# Mutating an antibody Fv against a cyanobacterial serine/threonine kinase

The target is a serine/threonine protein kinase from Cyanophyceae, possibly a single domain of it: MLKQVLSWTGGQPFLTQKLCQLMRDSEQPIPSNQEEQWLANLVAEKIIQDWEMQDQPEHLKTIQDRLLQSPNRPHLLTLYRQILHQEPIQIDDNPYLPELFLSGLVVKRHGKMDVHNRIYQTIFNNDWLERSLS

The starting Fv, with its heavy (H:) and light (L:) chains each numbered sequentially: VH: QVELVQSGAEVKKPGESLKISCKGSGYTFTDYDIGWVRQAPGKGLEWMGIIDTEDSDTRYSPSFQGQVTISADKSISTAYLQWSSLKASDTAMYYCARAMPGQVFLYLRYWGQGTLVTVSS VL: DIALTQPASVSGSPGQSITISCTGTSSGLYFLIGVSWYQQHPGKAPKLMIYENSARRSGVSNRFSGSKSGNTASLTISGLQAEDEADYYCSSSVLGPYELVFGGGTKLTVL

In silico complex, binder last:
């Protein structure tokens, strides 16, 4: 189960602790041979669905605000879109990449930028991006 | 430019073994996963499974678990789909496709041309 | 378990708009995530048209648009053209297992 937790959280400390706590607090038994699906259902119900109402203590909103309240918002969102869609980006000369990286939303993996974890990918997805760019 | 080239069409009899291939080029093969999709004649697309080309971790759709073997040889940038004993119901077009590793949103931007497998008695 | 239901066929006249639906049949805890749409002409490999519900692949006409509401995704083709006649498949990722599910496909006929 810890390996599956880390696959969702990417090892992000807040998310990892929150997901572990949700697992301990769950009244649903873990079905044999369905541990991945059980965990995915827990994440979907307790973190993803209506996440703005469930983000307690606040974490996902803090990530969102780092982008949406930045003076560089249009550039950060455009850069994030390229990373989310796996488009080539200029890593060495990109003036907005350091700010996006420090937000915690993205990570460098195998010489390329990627979204940090599966929870962030699910929350800060294409639909969120399109709404945030308009 | 990313390209997936599959091995040629196969005509086989029931009970025979078969291994078809999918060679990736124009990218670093071990940076991406390879998935397999089946399409029986006149039917829709069916997900078969996926392999992590770096460590050979393989996941099968429940319908295909134990029915086929997915493998890869990263030294030659090639993924494989293999049957130990073909059935007539294995007659189908088989596609390979490239997928991003570790992504929640699985979508298939690059496809091979397909390999037609015909199994007839 | 997720299953994706599409109508078997749809038809339209040149210049019209049509919509193809894709409905998930799992519980309300599963929702369609990362819905993609593939176009397949006879004898050809499928071609990715729309991914992540509404993102259009580079080089795909803006006549193609995708949307999602609840457990139903939609592909809309405006200004229908003869070359749009093909089979269309939706797909969705399953949260948890690294697994893809395809809909049964929809044959689009341009009359």
């Amino acid at each position: 189960m810890l390996k599956q937790v880390l696959s969702w959280t990417g090892g992000q400390p807040f998310l990892t602790q929150k997901l572990c706590q949700l697992m301990r607090d769950s009244e649903q038994p873990i079905p044999s041979n369905q541990e991945e699906q059980w965990l995915a259902n827990l994440v979907a119900e307790k973190i993803i669905q209506d996440w703005e109402m469930q983000d307690q203590p606040e974490h996902l909103k803090t990530i969102q605000d780092r982008l949406l309240q930045s003076p560089n918002r249009p550039h950060l969102l455009t850069l994030y879109r390229q990373i989310l869609h796996q488009e080539p980006i200029q890593i060495d000369d990109n003036p907005y990449l350091p700010e996006l990286f420090l937000s915690g939303l993205v990570v460098k993996r195998h010489g390329k930028m990627d979204v940090h974890n599966r929870i962030y990918q699910t929350i800060f997805n294409n639909d969120w991006l399109e709404r945030s760019l308009s | 430019q990313v390209e997936l080239v599959q091995s040629g069409a196969e005509v086989k009899k029931p009970g025979e073994s078969l291994k078809i291939s999918c060679k990736g080029s124009g990218y670093t093969f071990t940076d991406y996963d390879i998935g397999w999709v089946r399409q029986a004649p006149g039917k829709g697309l069916e997900w078969m499974g996926i392999i992590d080309t770096e460590d050979s971790d393989t996941r099968y759709s429940p319908s295909f678990q134990g029915q086929v073997t997915i493998s890869a040889d990263k030294s030659i940038s090639t993924a494989y789909l293999q049957w130990s004993s073909l059935k007539a119901s294995d007659t189908a077009m088989y596609y390979c496709a490239r997928a991003m590793p570790g992504q929640v949103f699985l979508y298939l931007r690059y496809w091979g041309q397909g390999t037609l497998v015909t199994v007839s008695s | 378990d997720i299953a994706l239901t599409q109508p078997a066929s749809v038809s339209g006249s040149p210049g019209q708009s049509i919509t193809i639906s894709c409905t998930g049949t799992s519980s309300g805890l599963y929702f369609l995530i990362g819905v993609s749409w593939y176009q397949q002409h006879p004898g050809k490999a499928p071609k990715l048209m729309i991914y992540e519900n509404s993102a259009r692949r580079s080089g795909v006409s803006n006549r193609f648009s995708g949307s999602k509401s609840g457990n139903t995704a939609s592909l809309t083709i405006s200004g229908l053209q003869a070359e749009d006649e093909a089979d269309y498949y939706c797909s969705s990722s399953v949260l948890g297992p690294y697994e893809l599910v395809f809909g049964g496909g929809t044959k689009l006929t341009v009359l």

All structures and effects on binding described here come from computational prediction, not from laboratory measurement.

## Step 1: L:Phe31→Ile

L:Phe31→Ile is predicted to be favorable for binding. In CDR-L1, the phenylalanine rests against Ala44 on a target helix, whereas the isoleucine has no lasting contact with the target. Elsewhere, H:Arg109 gains a hydrogen bond to the backbone of target His85. The smaller side chain may let the Fv settle into a better position overall. This variant becomes the current lead.

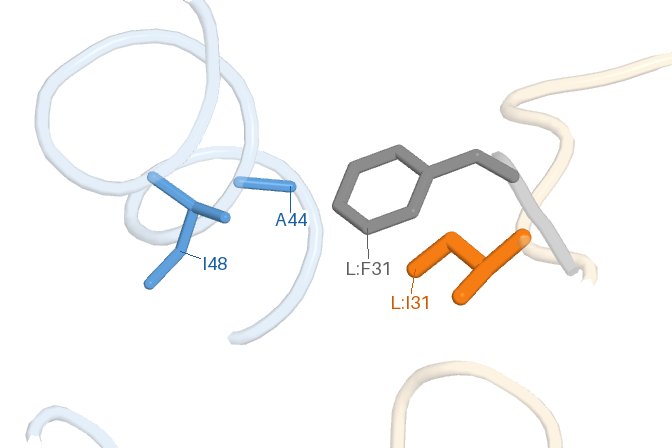
L:Phe31→Ile with target Ala44 and Ile48, showing the old side chain in gray, the new one in orange and target residues in blue. Only one of the repeated predictions is pictured each time, with dashes for its possible hydrogen bonds; only those that persist from model to model count as bonds in the text.

## Step 2: L:Leu95→Tyr

Predicted binding after L:Leu95→Tyr is much weaker. In the current lead, this CDR-L3 leucine only grazes target Ala40 and Ala44. With tyrosine, the Fv cannot be placed reliably on the target, so there are no new contacts to read. A long, rigid ring may fit poorly beside this helix. The leucine stays.

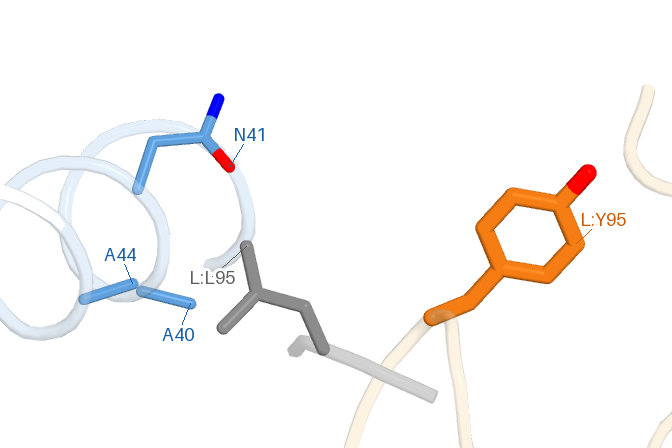
L:Leu95→Tyr laid onto the earlier design's pose, with target Ala40, Asn41 and Ala44.

## Step 3: L:Ala55→Leu

With L:Ala55→Leu, the prediction is that the binder may well bind the target far less avidly. The CDR-L2 alanine lies just within reach of target His85 and Asn126, and the leucine variant yields no trustworthy complex. Nearby light-chain residues engage the same two target residues, so extra bulk could disturb the whole patch. The mutation is dropped.

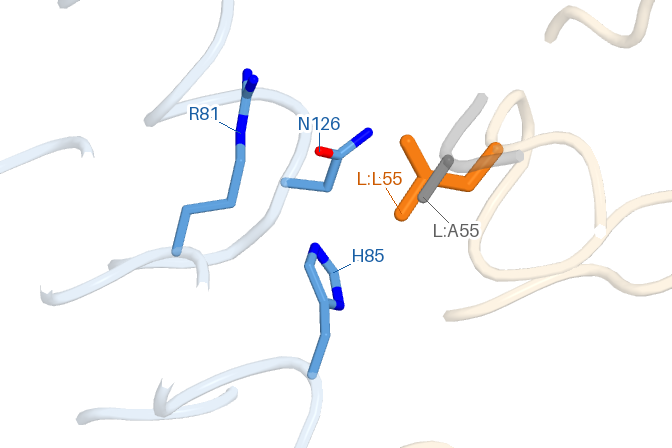
L:Ala55→Leu with target Arg81, His85 and Asn126.

## Step 4: H:Gly102→Tyr

H:Gly102→Tyr is computed to be roughly neutral for binding. The CDR-H3 glycine brushes target Arg118 and Gln121. The tyrosine packs against Arg109 on a target strand and forms a backbone hydrogen bond to target Gln121, while H:Asp31 gains packing and a hydrogen bond with target His110. The contacts do not explain why these additions bring no benefit. The current lead is unchanged.

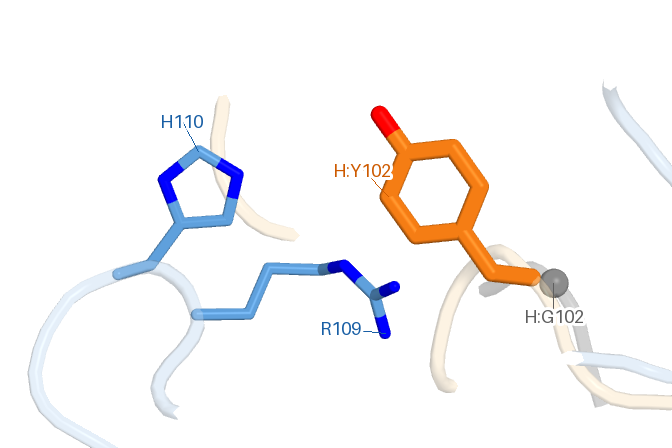
H:Gly102→Tyr with target Arg109 and His110.

## Step 5: H:Gln103→Thr and H:Tyr107→Gln

Modelled binding after H:Gln103→Thr and H:Tyr107→Gln is about the same. Two CDR-H3 hydrogen bonds disappear, one from H:Gln103 to target Asp114 and one from H:Tyr107 to the backbone of target His85. The threonine only skims target Gln86 and Gln121, and the new glutamine finds no consistent partner. H:Val104 also stops packing against target Gln121, while L:Asn53 gains packing with target Asp127. The lost bonds may be worth little, since polar groups can also bond to water, or the changes may offset each other. Neither mutation is kept.

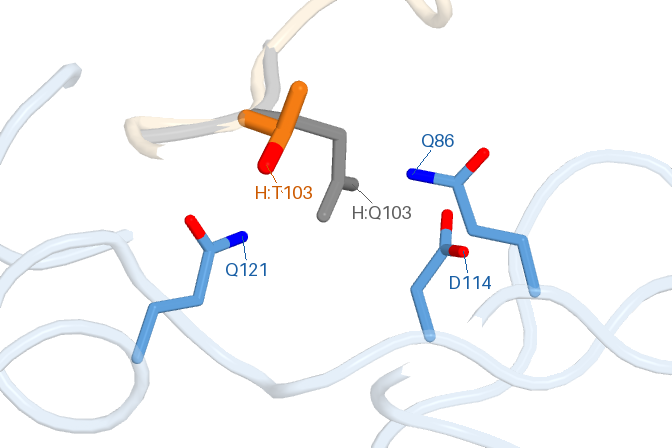
H:Gln103→Thr with target Gln86, Asp114 and Gln121.

## Step 6: H:Met100→Thr

With H:Met100→Thr, the binder is expected to bind the target much as before. The CDR-H3 methionine lies against Gln86 in a target loop. Threonine preserves that contact and adds a hydrogen bond to the same residue, perhaps just compensating for its smaller nonpolar surface. The current lead keeps methionine.

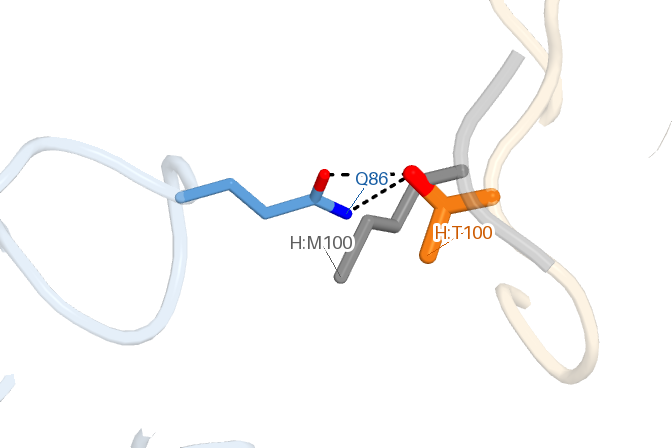
H:Met100→Thr with target Gln86.

## Step 7: H:Asp31→Gln and L:Pro97→His

Together, H:Asp31→Gln and L:Pro97→His are predicted to be highly unfavorable for binding. In the current lead, H:Asp31 of CDR-H1 forms a salt bridge with target Lys112, and L:Pro97 of CDR-L3 lightly contacts target Glu36. The double mutant has no dependable binding orientation. Glutamine removes the negative charge, and histidine replaces a residue that restrains the loop backbone. Either or both could be responsible, and both are discarded.

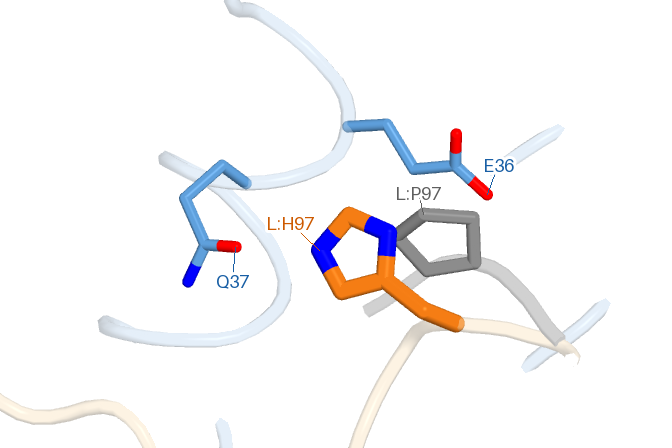
L:Pro97→His with target Glu36 and Gln37.

## Step 8: L:Leu95→Thr

Binding after L:Leu95→Thr is computed to be far weaker. The leucine's contacts with target Ala40 and Ala44 are marginal, yet without it the prediction again fails to settle on a complex. Both a larger and a smaller replacement fare badly, and each carries a hydroxyl. This suggests that leucine's shape and nonpolar character matter, possibly in supporting CDR-L3. The current lead stands.

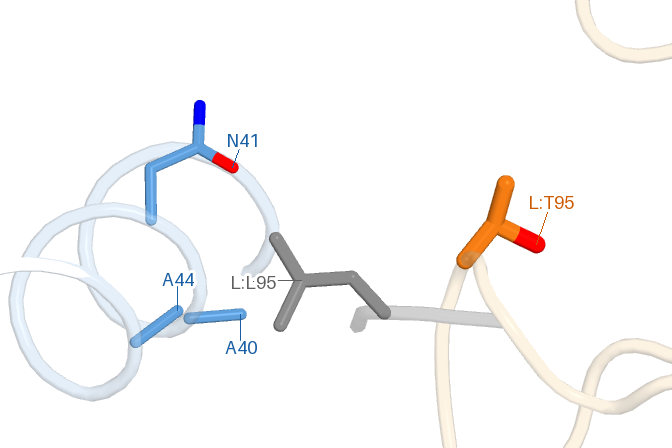
L:Leu95→Thr laid onto the earlier design's pose, with target Ala40, Asn41 and Ala44.

## Step 9: H:Tyr107→Arg and L:Leu29→Gly

With H:Tyr107→Arg and L:Leu29→Gly, the modelled binder may well bind the target more avidly. The tyrosine's hydrogen bond to the backbone of target His85 gives way to one from arginine to the backbone of target Leu84. In CDR-L1, the leucine packs against target Asn41 and Ala44, whereas the glycine uses its backbone to hydrogen-bond with target Gln37 and Asn41. Elsewhere, H:Asp57 gains a salt bridge with target Lys3, and a backbone hydrogen bond between L:Glu52 and target Asn126 is lost.

Arginine is a good donor for backbone carbonyls, and removing the leucine side chain may let CDR-L1 approach the helix, but this step cannot divide the credit. Both mutations enter the current lead.

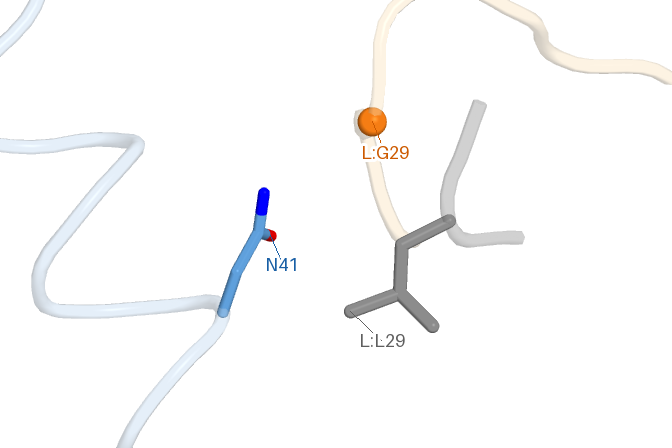
L:Leu29→Gly with target Asn41, the old binder laid onto the new pose.

## Step 10: H:Gly102→Tyr

In this background, H:Gly102→Tyr is predicted to be favorable for binding. The glycine now already makes a backbone hydrogen bond to target Gln121. Tyrosine retains it and adds packing against target Arg109, whose long side chain and flat charged group suit an aromatic ring. The same mutation is neutral in step 4 with the same tyrosine contacts, so its value seems to depend on one or both changes from step 9. It is carried forward.

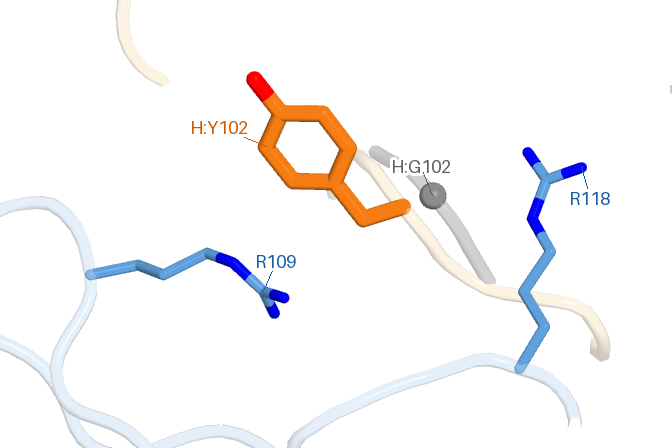
H:Gly102→Tyr with target Arg109 and Arg118.

## Step 11: H:Arg107→Tyr

Computed binding after H:Arg107→Tyr is weaker. The restored tyrosine hydrogen-bonds to target Gln86, replacing the arginine's bond to the backbone of target Leu84. This reversion isolates one half of step 9 and indicates that arginine contributes in the current lead, perhaps through its reach or its charge. Arginine is retained.

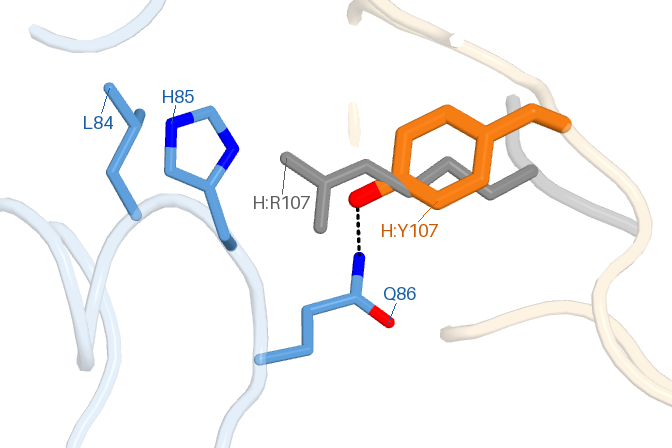
H:Arg107→Tyr with target Leu84, His85 and Gln86.

## Step 12: H:Ala99→Leu

With H:Ala99→Leu, the binder is expected to hold the target more avidly. Neither residue makes a persistent target contact from this position at the base of CDR-H3. Elsewhere, L:Gly96 gains a backbone hydrogen bond to target Arg118, and H:Val104 loses its packing against target Gln121. The effect is presumably indirect, with leucine perhaps filling space within the Fv and adjusting the loops. The variant becomes the current lead.

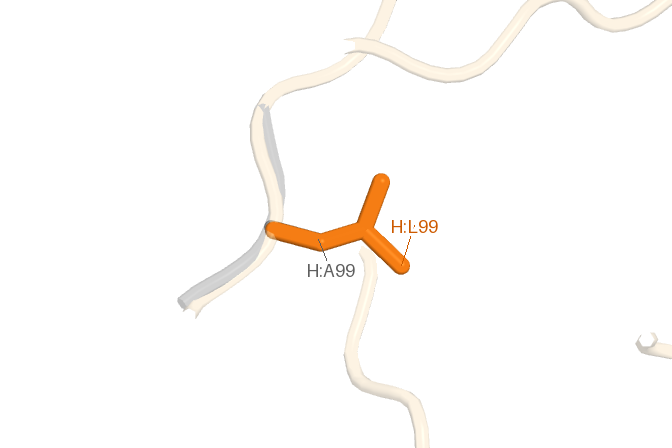
H:Ala99→Leu, with no target residue near enough to be drawn.

## Step 13: L:Pro97→Tyr

L:Pro97→Tyr is modelled as unfavorable for binding. Proline sits at the fringe of target Glu36 and Gln37, while tyrosine packs against Gln37. L:Gly28 gains a backbone hydrogen bond to that residue, and L:Ser54 gains a hydrogen bond to target Asn126. However, L:Gly29 loses its backbone bonds to target Gln37 and Asn41, and H:Asp31 loses its bond to target His110. The ring appears to gain local contact by shifting a better arrangement. Proline stays.

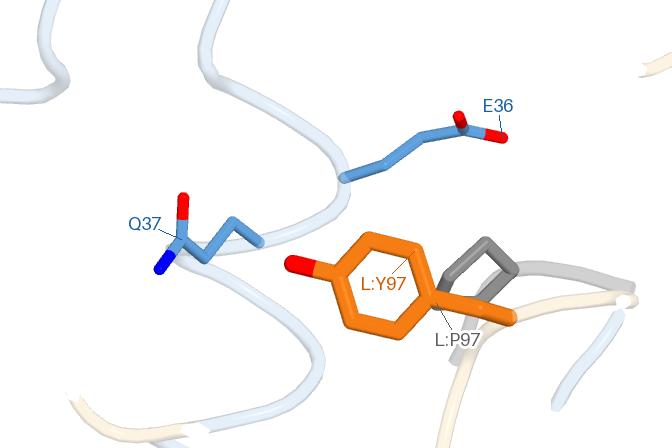
L:Pro97→Tyr with target Glu36 and Gln37.

## Step 14: L:Gly29→Ala

Predicted binding after L:Gly29→Ala is essentially the same. Alanine keeps the backbone hydrogen bond to target Gln37 and loses the one to target Asn41. A methyl group therefore seems tolerable, and the second bond dispensable. The current lead keeps glycine.

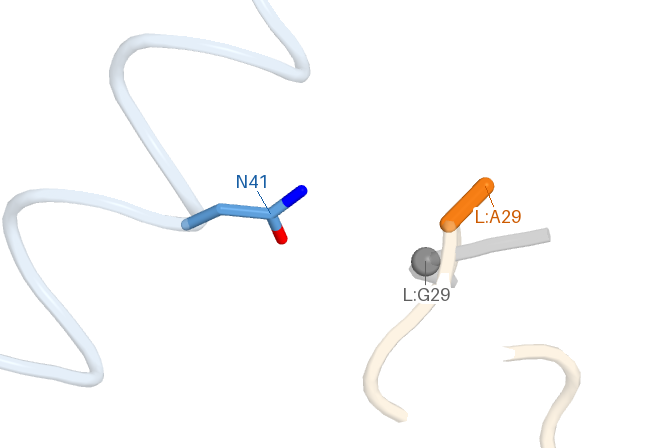
L:Gly29→Ala with target Asn41.

## The final design

The best design in the series is the lead from step 12, which is predicted to bind far better than the starting Fv. It carries H:Ala99→Leu, H:Gly102→Tyr, H:Tyr107→Arg, L:Leu29→Gly and L:Phe31→Ile, and its interface is modelled with confidence.

Final sequence: VH: QVELVQSGAEVKKPGESLKISCKGSGYTFTDYDIGWVRQAPGKGLEWMGIIDTEDSDTRYSPSFQGQVTISADKSISTAYLQWSSLKASDTAMYYCARLMPYQVFLRLRYWGQGTLVTVSS VL: DIALTQPASVSGSPGQSITISCTGTSSGGYILIGVSWYQQHPGKAPKLMIYENSARRSGVSNRFSGSKSGNTASLTISGLQAEDEADYYCSSSVLGPYELVFGGGTKLTVL

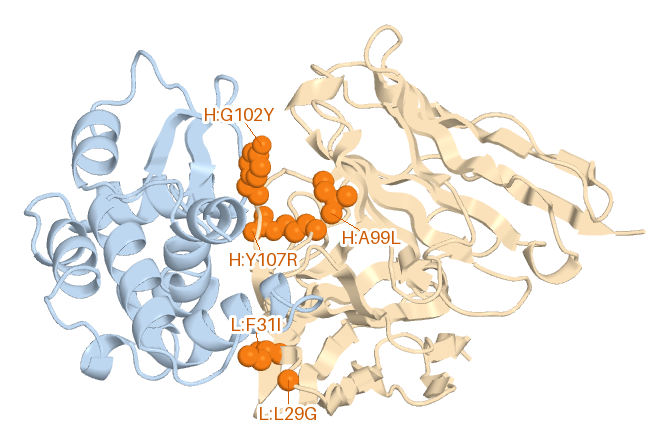
The whole final complex, with the target in pale blue, the binder in pale orange and side chains that differ from the start as orange spheres.

## What this target wants from a binder

The predictions favor a CDR-H3 that combines packing with hydrogen bonds involving the backbone. An aromatic H:Tyr102 lies against target Arg109, and nonpolar H:Val104 and H:Phe105 cover target Arg118 and Asn125. The backbones of H:Tyr102 and H:Val104 both bond to target Gln121. Two long donors, H:Arg107 and H:Arg109, reach the backbone of target Leu84 and His85, respectively. Leucine is preferred to alanine at H:99, while methionine and threonine serve about equally at H:100.

Around this loop, the modelled interface uses polar partners: H:Asp31, H:Tyr32 and H:Arg59 meet target His110, Lys112 and Glu36, and L:Tyr51, L:Glu52 and L:Asn53 meet target His85, Asn126 and Asp127. Near the target helix bearing Gln37 and Ala44, the favored designs have glycine or alanine at L:29 and isoleucine in place of phenylalanine at L:31. They also keep L:Leu95, which rests on target Trp8 in the final complex.

The predictions argue against tyrosine or threonine at L:95, leucine at L:55, tyrosine at L:97, and the pairing of H:Gln31 with L:His97. Those three light-chain positions make only slight target contact in the leads where they are mutated, so a lightly engaged residue should not be assumed free to change.